# Designing a minibinder against a serine aminopeptidase S33 domain-containing protein

Our target is a serine aminopeptidase S33 domain-containing protein from Capnocytophaga.

Target sequence: MKRILISLFLMTSIVANAKTEPIEIQGAVGKLRGVLTTPDNFNQKKIPVVIMFHGFTGNINEKINITIAETLAKEGIASVRFDFNGHGKSDGDFEKMSLDNELEDARRIVQYVEQLPFVSKIGIYGHSQGGLISILLSSELGKSKNQGSGNASSSSYHSR

Starting binder: MIKKIVELIIKEKEKDLKPNEEFKKKLKKIADEFLKNYKDEDNENTIVIAVYDPETKKFIGPPKIYRYDPETDEIYEIEYKEK

The predicted pose of the binder on its target:
């Protein structure tokens, strides 16, 4: 008669308090592939979400990006990170990546995060070239088209 | 480094500031300062942090540029100066 609990050896290993799920959106060139990392068992209460923008030649699976996301989740902060077009597992060719099409990718990523049912505030964390994207986004976010009115003179630029 | 990055993110999120978009008038200077530091030092250590409120559709202050110094293990903000 013998009953031995094998799991006794694992008391020193604590599973991280984070859940990571794959996500996909349409970007400027093609599909953007990324992950949503959330605190374990949060009750869909409104929480901060951090968008992480990787640098030139980077990707979302670099150890620093994973560790930041998991550490944020332990602090009750969700994160979203996508491979930009031409990087990692996203569509597009690295040689055809441009600042303009990365900025469009970033706009669509923000739109995706704004629509999450649990977002309270959006943090933006940009590393290296992703930092430049973050600065450029700061100049244009918060502008939305007026509802129910077209931009009748949208082809003219005011000099005054 | 990672713990300090997360602490900066939490600190910026915890600020109870009114929405402020005056920085947009100075965006060119902010971008120029980023590019100046990007060229002069290791760009792998440059980080930008910003906070955006999707309800008001406004930023809570300007994006901030930080540099990690691997020799001291410190993170410091790149100050925008008038000069």
């Amino acid at each position: 008669m013998k009953r031995i609990l094998i799991s006794l050896f694992l008391m020193t290993s604590i599973v991280a308090n984070a859940k990571t799920e794959p996500i996909e959106i349409q970007g400027a060139v093609g599909k953007l592939r990324g992950v949503l990392t959330t605190p374990d068992n949060f009750n869909q209460k409104k929480i901060p979400v951090v968008i992480m923008f990787h640098g030139f030649t980077g990707n979302i699976n670099e150890k620093i990006n994973i560790t930041i996301a998991e550490t944020l989740a332990k602090e009750g902060i969700a994160s979203v990170r996508f491979d930009f077009n031409g990087h990692g597992k996203s569509d597009g060719d690295f040689e055809k990546m441009s600042l303009d099409n990365e900025l469009e990718d970033a706009r669509r990523i923000v739109q995706y995060v704004e629509q999450l049912p649990f977002v309270s505030k959006i943090g933006i964390y940009g590393h290296s070239q992703g930092g430049l994207i973050s600065i450029l986004l700061s100049s244009e976010l918060g502008k939305s088209k007026n509802q129910g009115s077209g931009n009748a003179s949208s082809s003219s630029y005011h000099s005054r | 480094m990672i713990k300090k990055i997360v602490e900066l993110i939490i600190k910026e999120k915890e600020k109870d500031l009114k929405p402020n978009e005056e920085f947009k008038k100075k965006l060119k200077k902010i971008a120029d300062e980023f590019l100046k530091n990007y060229k002069d030092e290791d760009n792998e250590n440059t980080i930008v942090i910003a906070v955006y409120d999707p309800e008001t559709k406004k930023f809570i202050g300007p994006p901030k540029i930080y540099r990690y110094d691997p020799e001291t293990d410190e993170i410091y903000e790149i100050e925008y100066k008038e000069k």

Every structure and binding outcome here comes from computation, not from measurement.

## The paired strands and the neighboring helix

We begin with T46I+P62N+E82L, made on the starting binder, our first template. Binder Thr46 pairs its backbone with target Ser128, while Pro62 and Glu82 have no steady partners. Predicted binding is essentially unchanged, so the template stays. The pairing survives, probably because it needs no particular side chain.

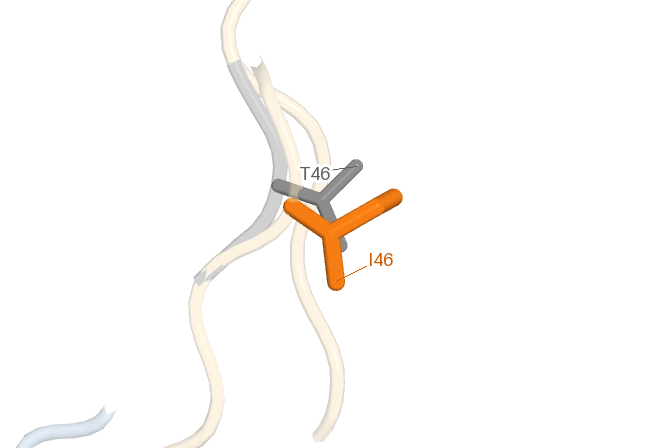
T46I, with the old side chain gray and the new orange; target residues, blue in these close-ups, are too distant to appear. Each close-up shows one of several predicted models, with close polar atoms joined by dashes; a bond that most other predictions lack is treated as absent in the text.

Next comes F23L+A50G. Binder Phe23 has no lasting contact, and Ala50 pairs with the backbone of target Ile124. Introducing these mutations lowers predicted affinity. The pairing holds and binder Val6 loses target Leu72, which hardly explains the result.

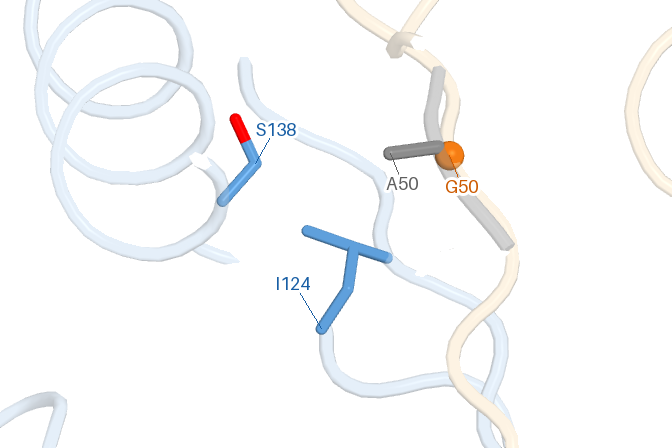
A50G beside target Ile124 and Ser138.

Now take F34H+E44D. Binder Phe34 rests on target Leu132 and Ile135, and the backbone of Glu44 hydrogen-bonds to target His127. Relative to the template, the modelled interaction is weaker. The binder shifts, its His34 meets target Ile64, and Asp44 lacks the hydrogen bond. Either lost interaction could matter.

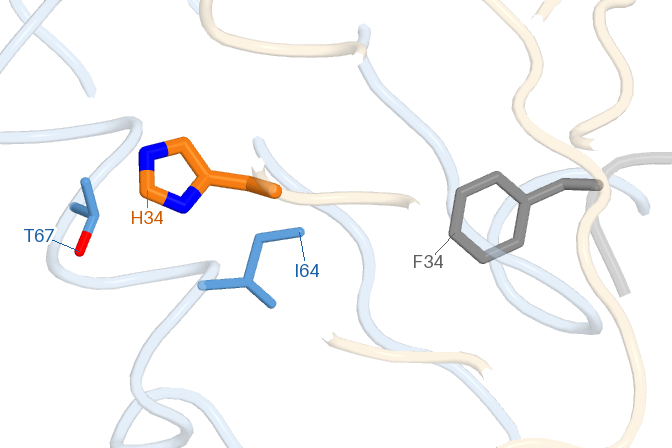
F34H near target Ile64 and Thr67, with the old binder overlaid on the new pose.

In V6I+I30K+Y38H, binder Val6 starts against target Thr71 and Leu72, while Ile30 and Tyr38 graze target Ile135 and Gln129, respectively. The predicted advantage goes to the template, by far. In a shifted pose, Ile6 and His38 have no steady partners and Lys30 meets target Glu95. Lost helix packing may be responsible.

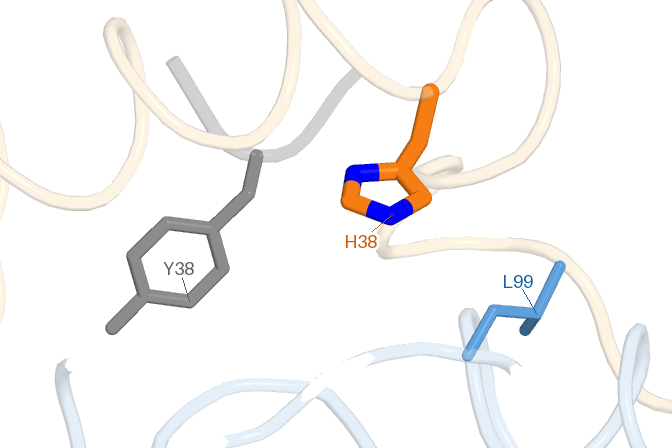
Y38H near target Leu99, with the old binder overlaid on the new pose.

What about Y38H+E44G? Binder Tyr38 brushes target Gln129, and Glu44 has its backbone bond to target His127. Computed binding is judged worse. Gly44 keeps that bond and His38 skims target Ser128, so the contacts offer no clear cause.

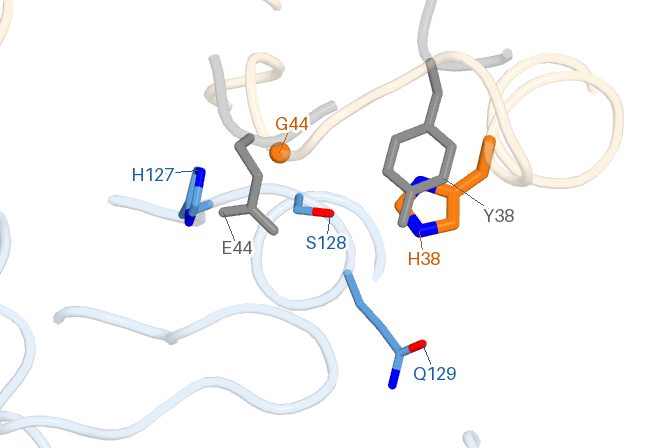
Y38H+E44G beside target His127, Ser128 and Gln129.

## Around the binder's first two strands

The next trial is I2D+A31L+Y52L. Binder Ile2 lies on target Ile64, Thr67 and Ile68, and Ala31 grazes target Ile135. Binder Tyr52 hydrogen-bonds to target Glu114, pairs with Ile122 and touches Leu141. Predicted binding is sharply reduced, with no reliable placement for the binder. Putting charge on a largely nonpolar patch, crowding position 31 and removing the tyrosine could all contribute.

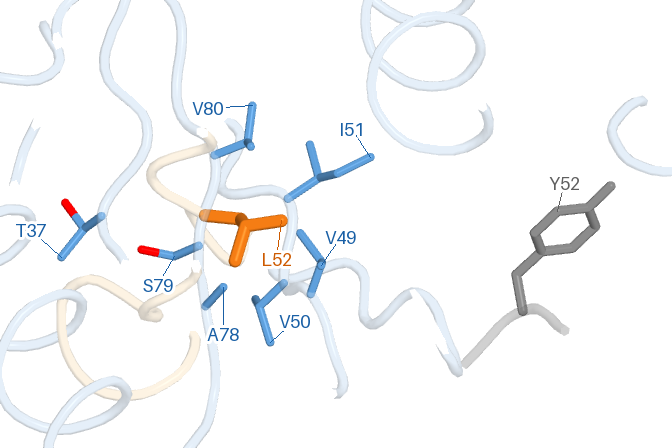
Y52L overlaid on the earlier pose, with target residues including Val49, Val50 and Ile51.

Consider K13Y+Y52R+P54A. Besides Tyr52, this replaces binder Lys13, which touches target Pro48, and Pro54, which sits on target Lys121 and Ile122. These mutations greatly lower expected affinity. Yet Tyr13 gains packing and hydrogen bonds, Arg52 forms a salt bridge with target Glu114, and Ala54 pairs with target Ser120. Such attractive contacts leave the loss unexplained.

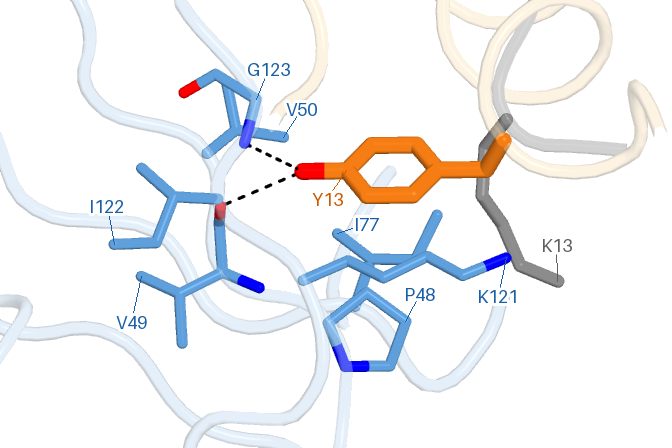
K13Y among target Pro48, Val49, Val50, Lys121 and Gly123.

With F34I+P54T, we revisit binder Phe34, on target Leu132 and Ile135, and Pro54, on target Lys121 and Ile122. The modelled interaction becomes weaker. Ile34 reaches only Leu132, and Thr54 trades Lys121 for a hydrogen bond to the backbone of target Ser120. That bond may not repay the lost packing.

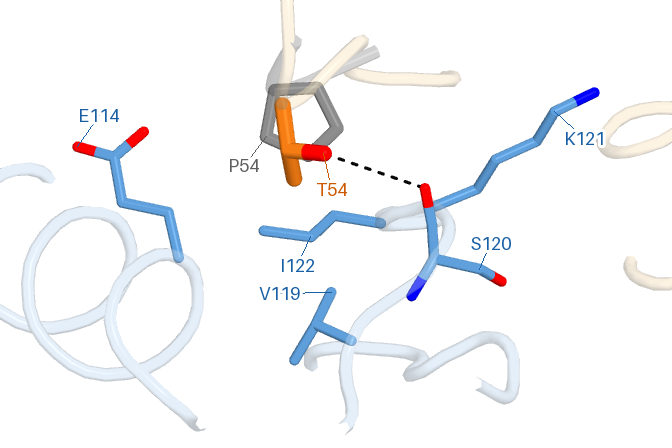
P54T beside target Ser120, Lys121 and Ile122.

Then comes K24R+A31L+V48I. Binder Lys24 bonds to the backbone of target Leu141, and Ala31 skims target Ile135. Binder Val48 pairs with target Gly126 and nestles against Gly131, Ser134 and Ile135. The prediction heavily favors the template. No dependable pose emerges, perhaps because the larger side chains overfill a snug space.

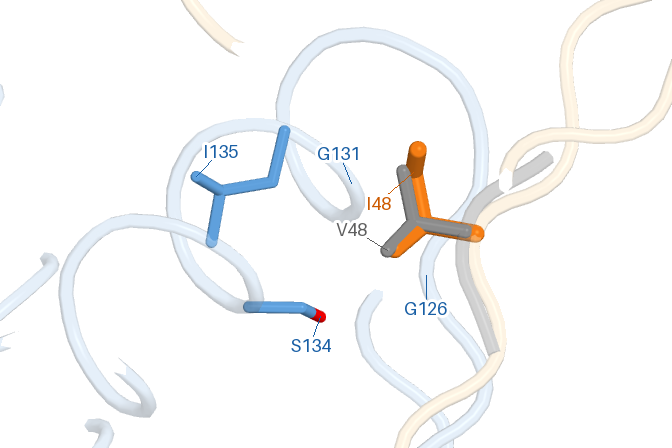
V48I among target Gly126, Gly131, Ser134 and Ile135.

In T46S+F59D, binder Thr46 starts paired with target Ser128, and Phe59 covers target Ile124, Ser138 and Leu141. Computed binding is judged far worse, and the binder cannot be placed confidently. A carboxylate on that greasy patch is the likelier culprit, though neither mutation is tested alone.

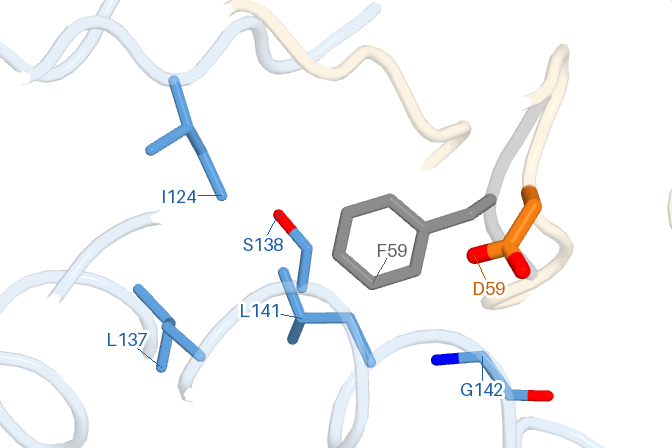
F59D facing target Ile124, Ser138 and Leu141.

Now try T46I+I47V. Binder Thr46 has that same pairing, and Ile47 leans on target Tyr125. Predicted binding improves, and this becomes the template. Ile46 keeps the pairing, while Val47 touches target His127 as well as Tyr125. Both are beta-branched, which suits a strand. The earlier tie involving T46I hints that Val47 matters, without proving it.

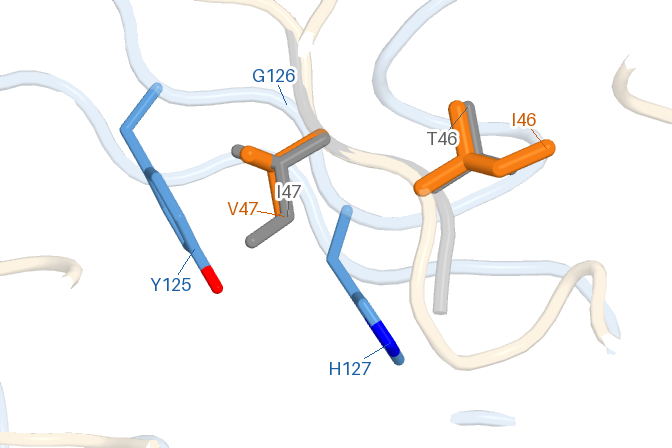
T46I+I47V along target Tyr125, Gly126 and His127.

On this template we make L35F+K57I+F59W. Binder Leu35 grazes target Leu132, Lys57 forms a salt bridge with target Glu114, and Phe59 covers its patch. Introducing the three lowers predicted affinity drastically. There is no trustworthy pose to inspect, but isoleucine cannot keep the salt bridge, and the added bulk may fit poorly.

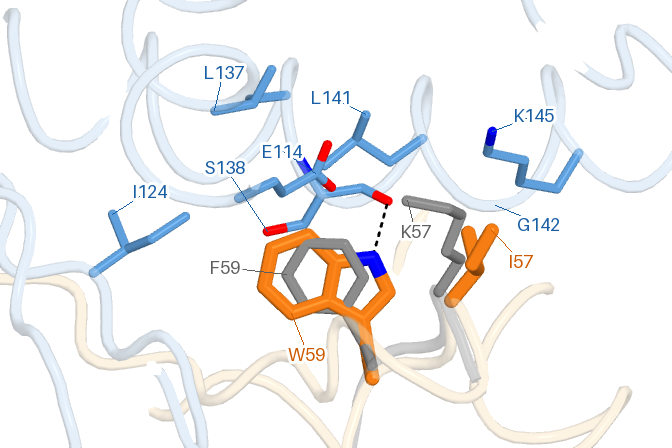
K57I+F59W near target Glu114, Ile124, Ser138 and Leu141.

## The binder's helix and the loop after it

Next is Y38D+E44D. Binder Tyr38 now rests on target Ser128 and Gln129, and Glu44 still bonds to target His127. The modelled interaction is weaker than the template's. Asp44 keeps the backbone bond, but Asp38 has no steady contact, and binder Phe34 and Val47 lose some packing, plausibly loosening this end of the interface.

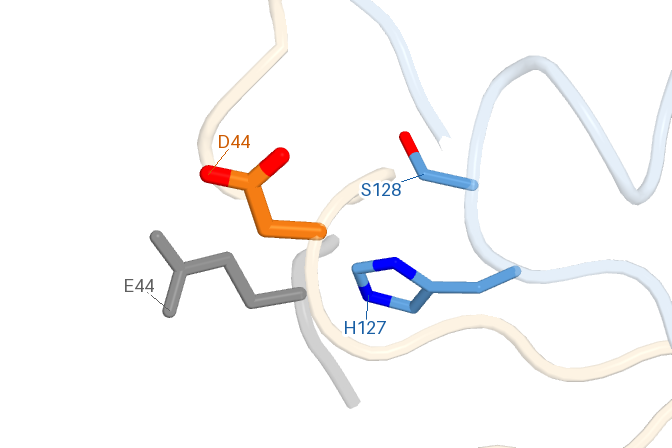
E44D beside target His127 and Ser128.

For V6A+F34Y, binder Val6 starts on target Ile68 and Thr71, and Phe34 on target Gly131, Leu132 and Ile135. The template has a large predicted advantage, and the variant's placement is uncertain. Alanine may give up packing, while the added hydroxyl may lack room.

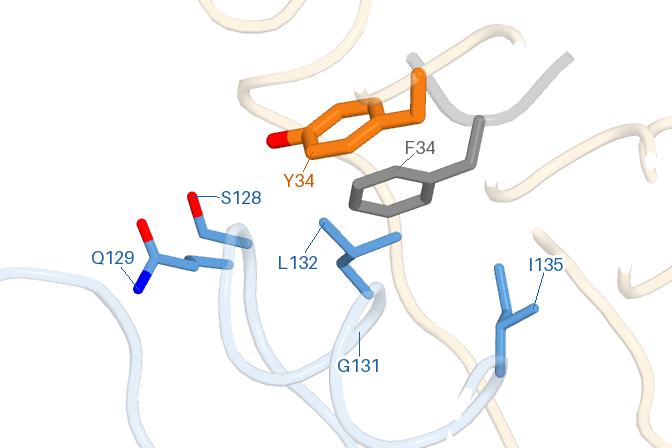
F34Y overlaid on the earlier pose, near target Gly131, Leu132 and Ile135.

Now consider I30L+F34H+A50G. Binder Ile30 touches target Ile135, Phe34 has the contacts we just met, and Ala50 pairs with target Ile124. Computed binding is judged better, and all three mutations enter the template.

The pose shifts. Leu30 now lies on target Ile68, Thr71 and Leu72. His34 sits among target Ile64, Ile68, Tyr125 and His127, hydrogen-bonding to Tyr125, while Gly50 keeps its pairing. Binder Phe23 gains target Pro48 and Val50, and binder Ile2 loses contacts. Remember that F34H and A50G each appeared in a losing variant: their value seems to depend on a combination that reseats the helix.

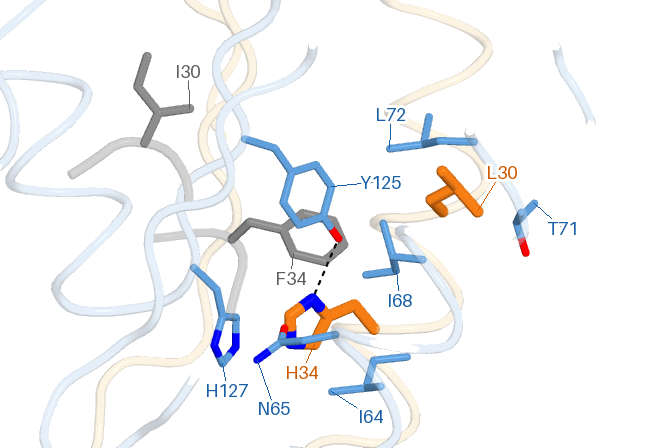
I30L+F34H near target Ile64, Ile68, Leu72, Tyr125 and His127, with the old binder overlaid on the new pose.

## The patch around target Leu141

We turn to A31M+E44Q+F59N. Binder Ala31 now touches target Tyr125, the backbone of Glu44 bonds to target Ser128, and Phe59 still covers target Ile124, Ser138 and Leu141. The predicted effect is strongly detrimental. The binder moves, Met31 lands on target Leu132 and Ile135, and Gln44 loses the bond. Asn59 only hydrogen-bonds to the backbone of target Ser138. A displaced helix and an uncovered patch could both hurt.

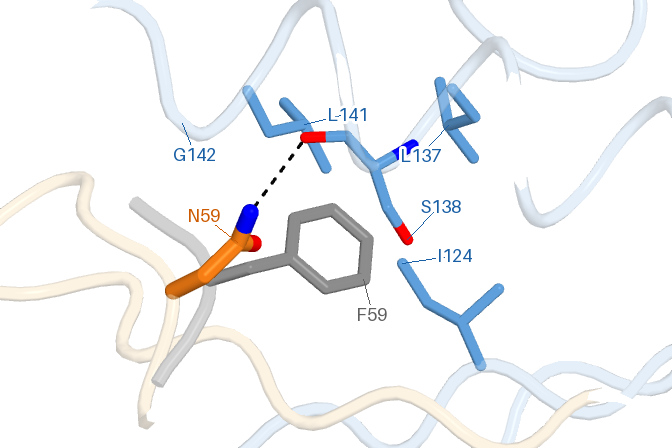
F59N facing target Ile124, Ser138 and Leu141.

In I49V+F59M, binder Ile49 starts in light contact with target Ile124 and Tyr125, and Phe59 on its usual patch. Expected affinity falls steeply. Val49 and Met59 keep similar contacts, but the pose shifts, separating binder Leu30 from target Ile68 and binder Ala31 from target Tyr125. Perhaps flexible methionine anchors less well than a ring, though local contacts cannot settle this.

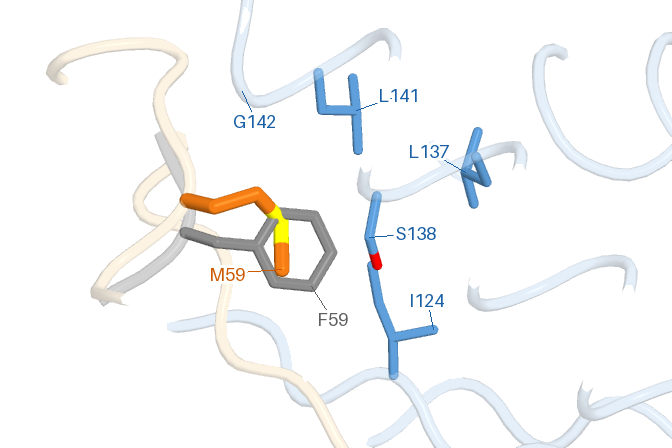
F59M beside target Ile124, Ser138, Leu141 and Gly142.

## The whole interface

Our best design carries I30L+F34H+T46I+I47V+A50G, and it is predicted to bind far better than the start.

Final binder: MIKKIVELIIKEKEKDLKPNEEFKKKLKKLADEHLKNYKDEDNENIVVIGVYDPETKKFIGPPKIYRYDPETDEIYEIEYKEK

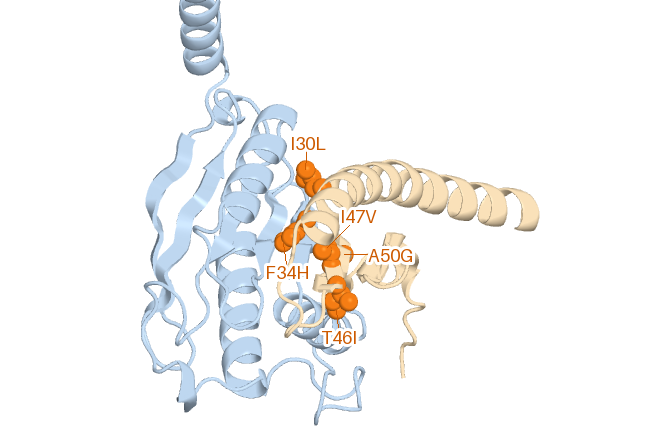
The final complex, with the target pale blue, the binder pale orange and side chains changed from the start as orange spheres.

So what does this target want? The predictions favor a binder strand whose positions 46, 48, 50 and 52 pair with the backbones of target Ser128, Gly126, Ile124 and Ile122. Along it, they favor compact nonpolar side chains at 47 and 48, and a tyrosine at 52 that both packs and bonds to target Glu114, also the partner of binder Lys57. They favor phenylalanine at binder position 59: every variant replacing it fares far worse, although each carries other mutations too.

On the binder's helix, the preferred arrangement has nonpolar Phe23 and Leu30, small Ala31, and His34 bonded to target Tyr125, reached with Gly50 in the strand. The predictions argue against bulk at binder position 31, against replacing Tyr38, Tyr52 or Pro54, and against trading nonpolar packing for charge or a lone hydrogen bond, with the caution that all these lessons come from combined mutations.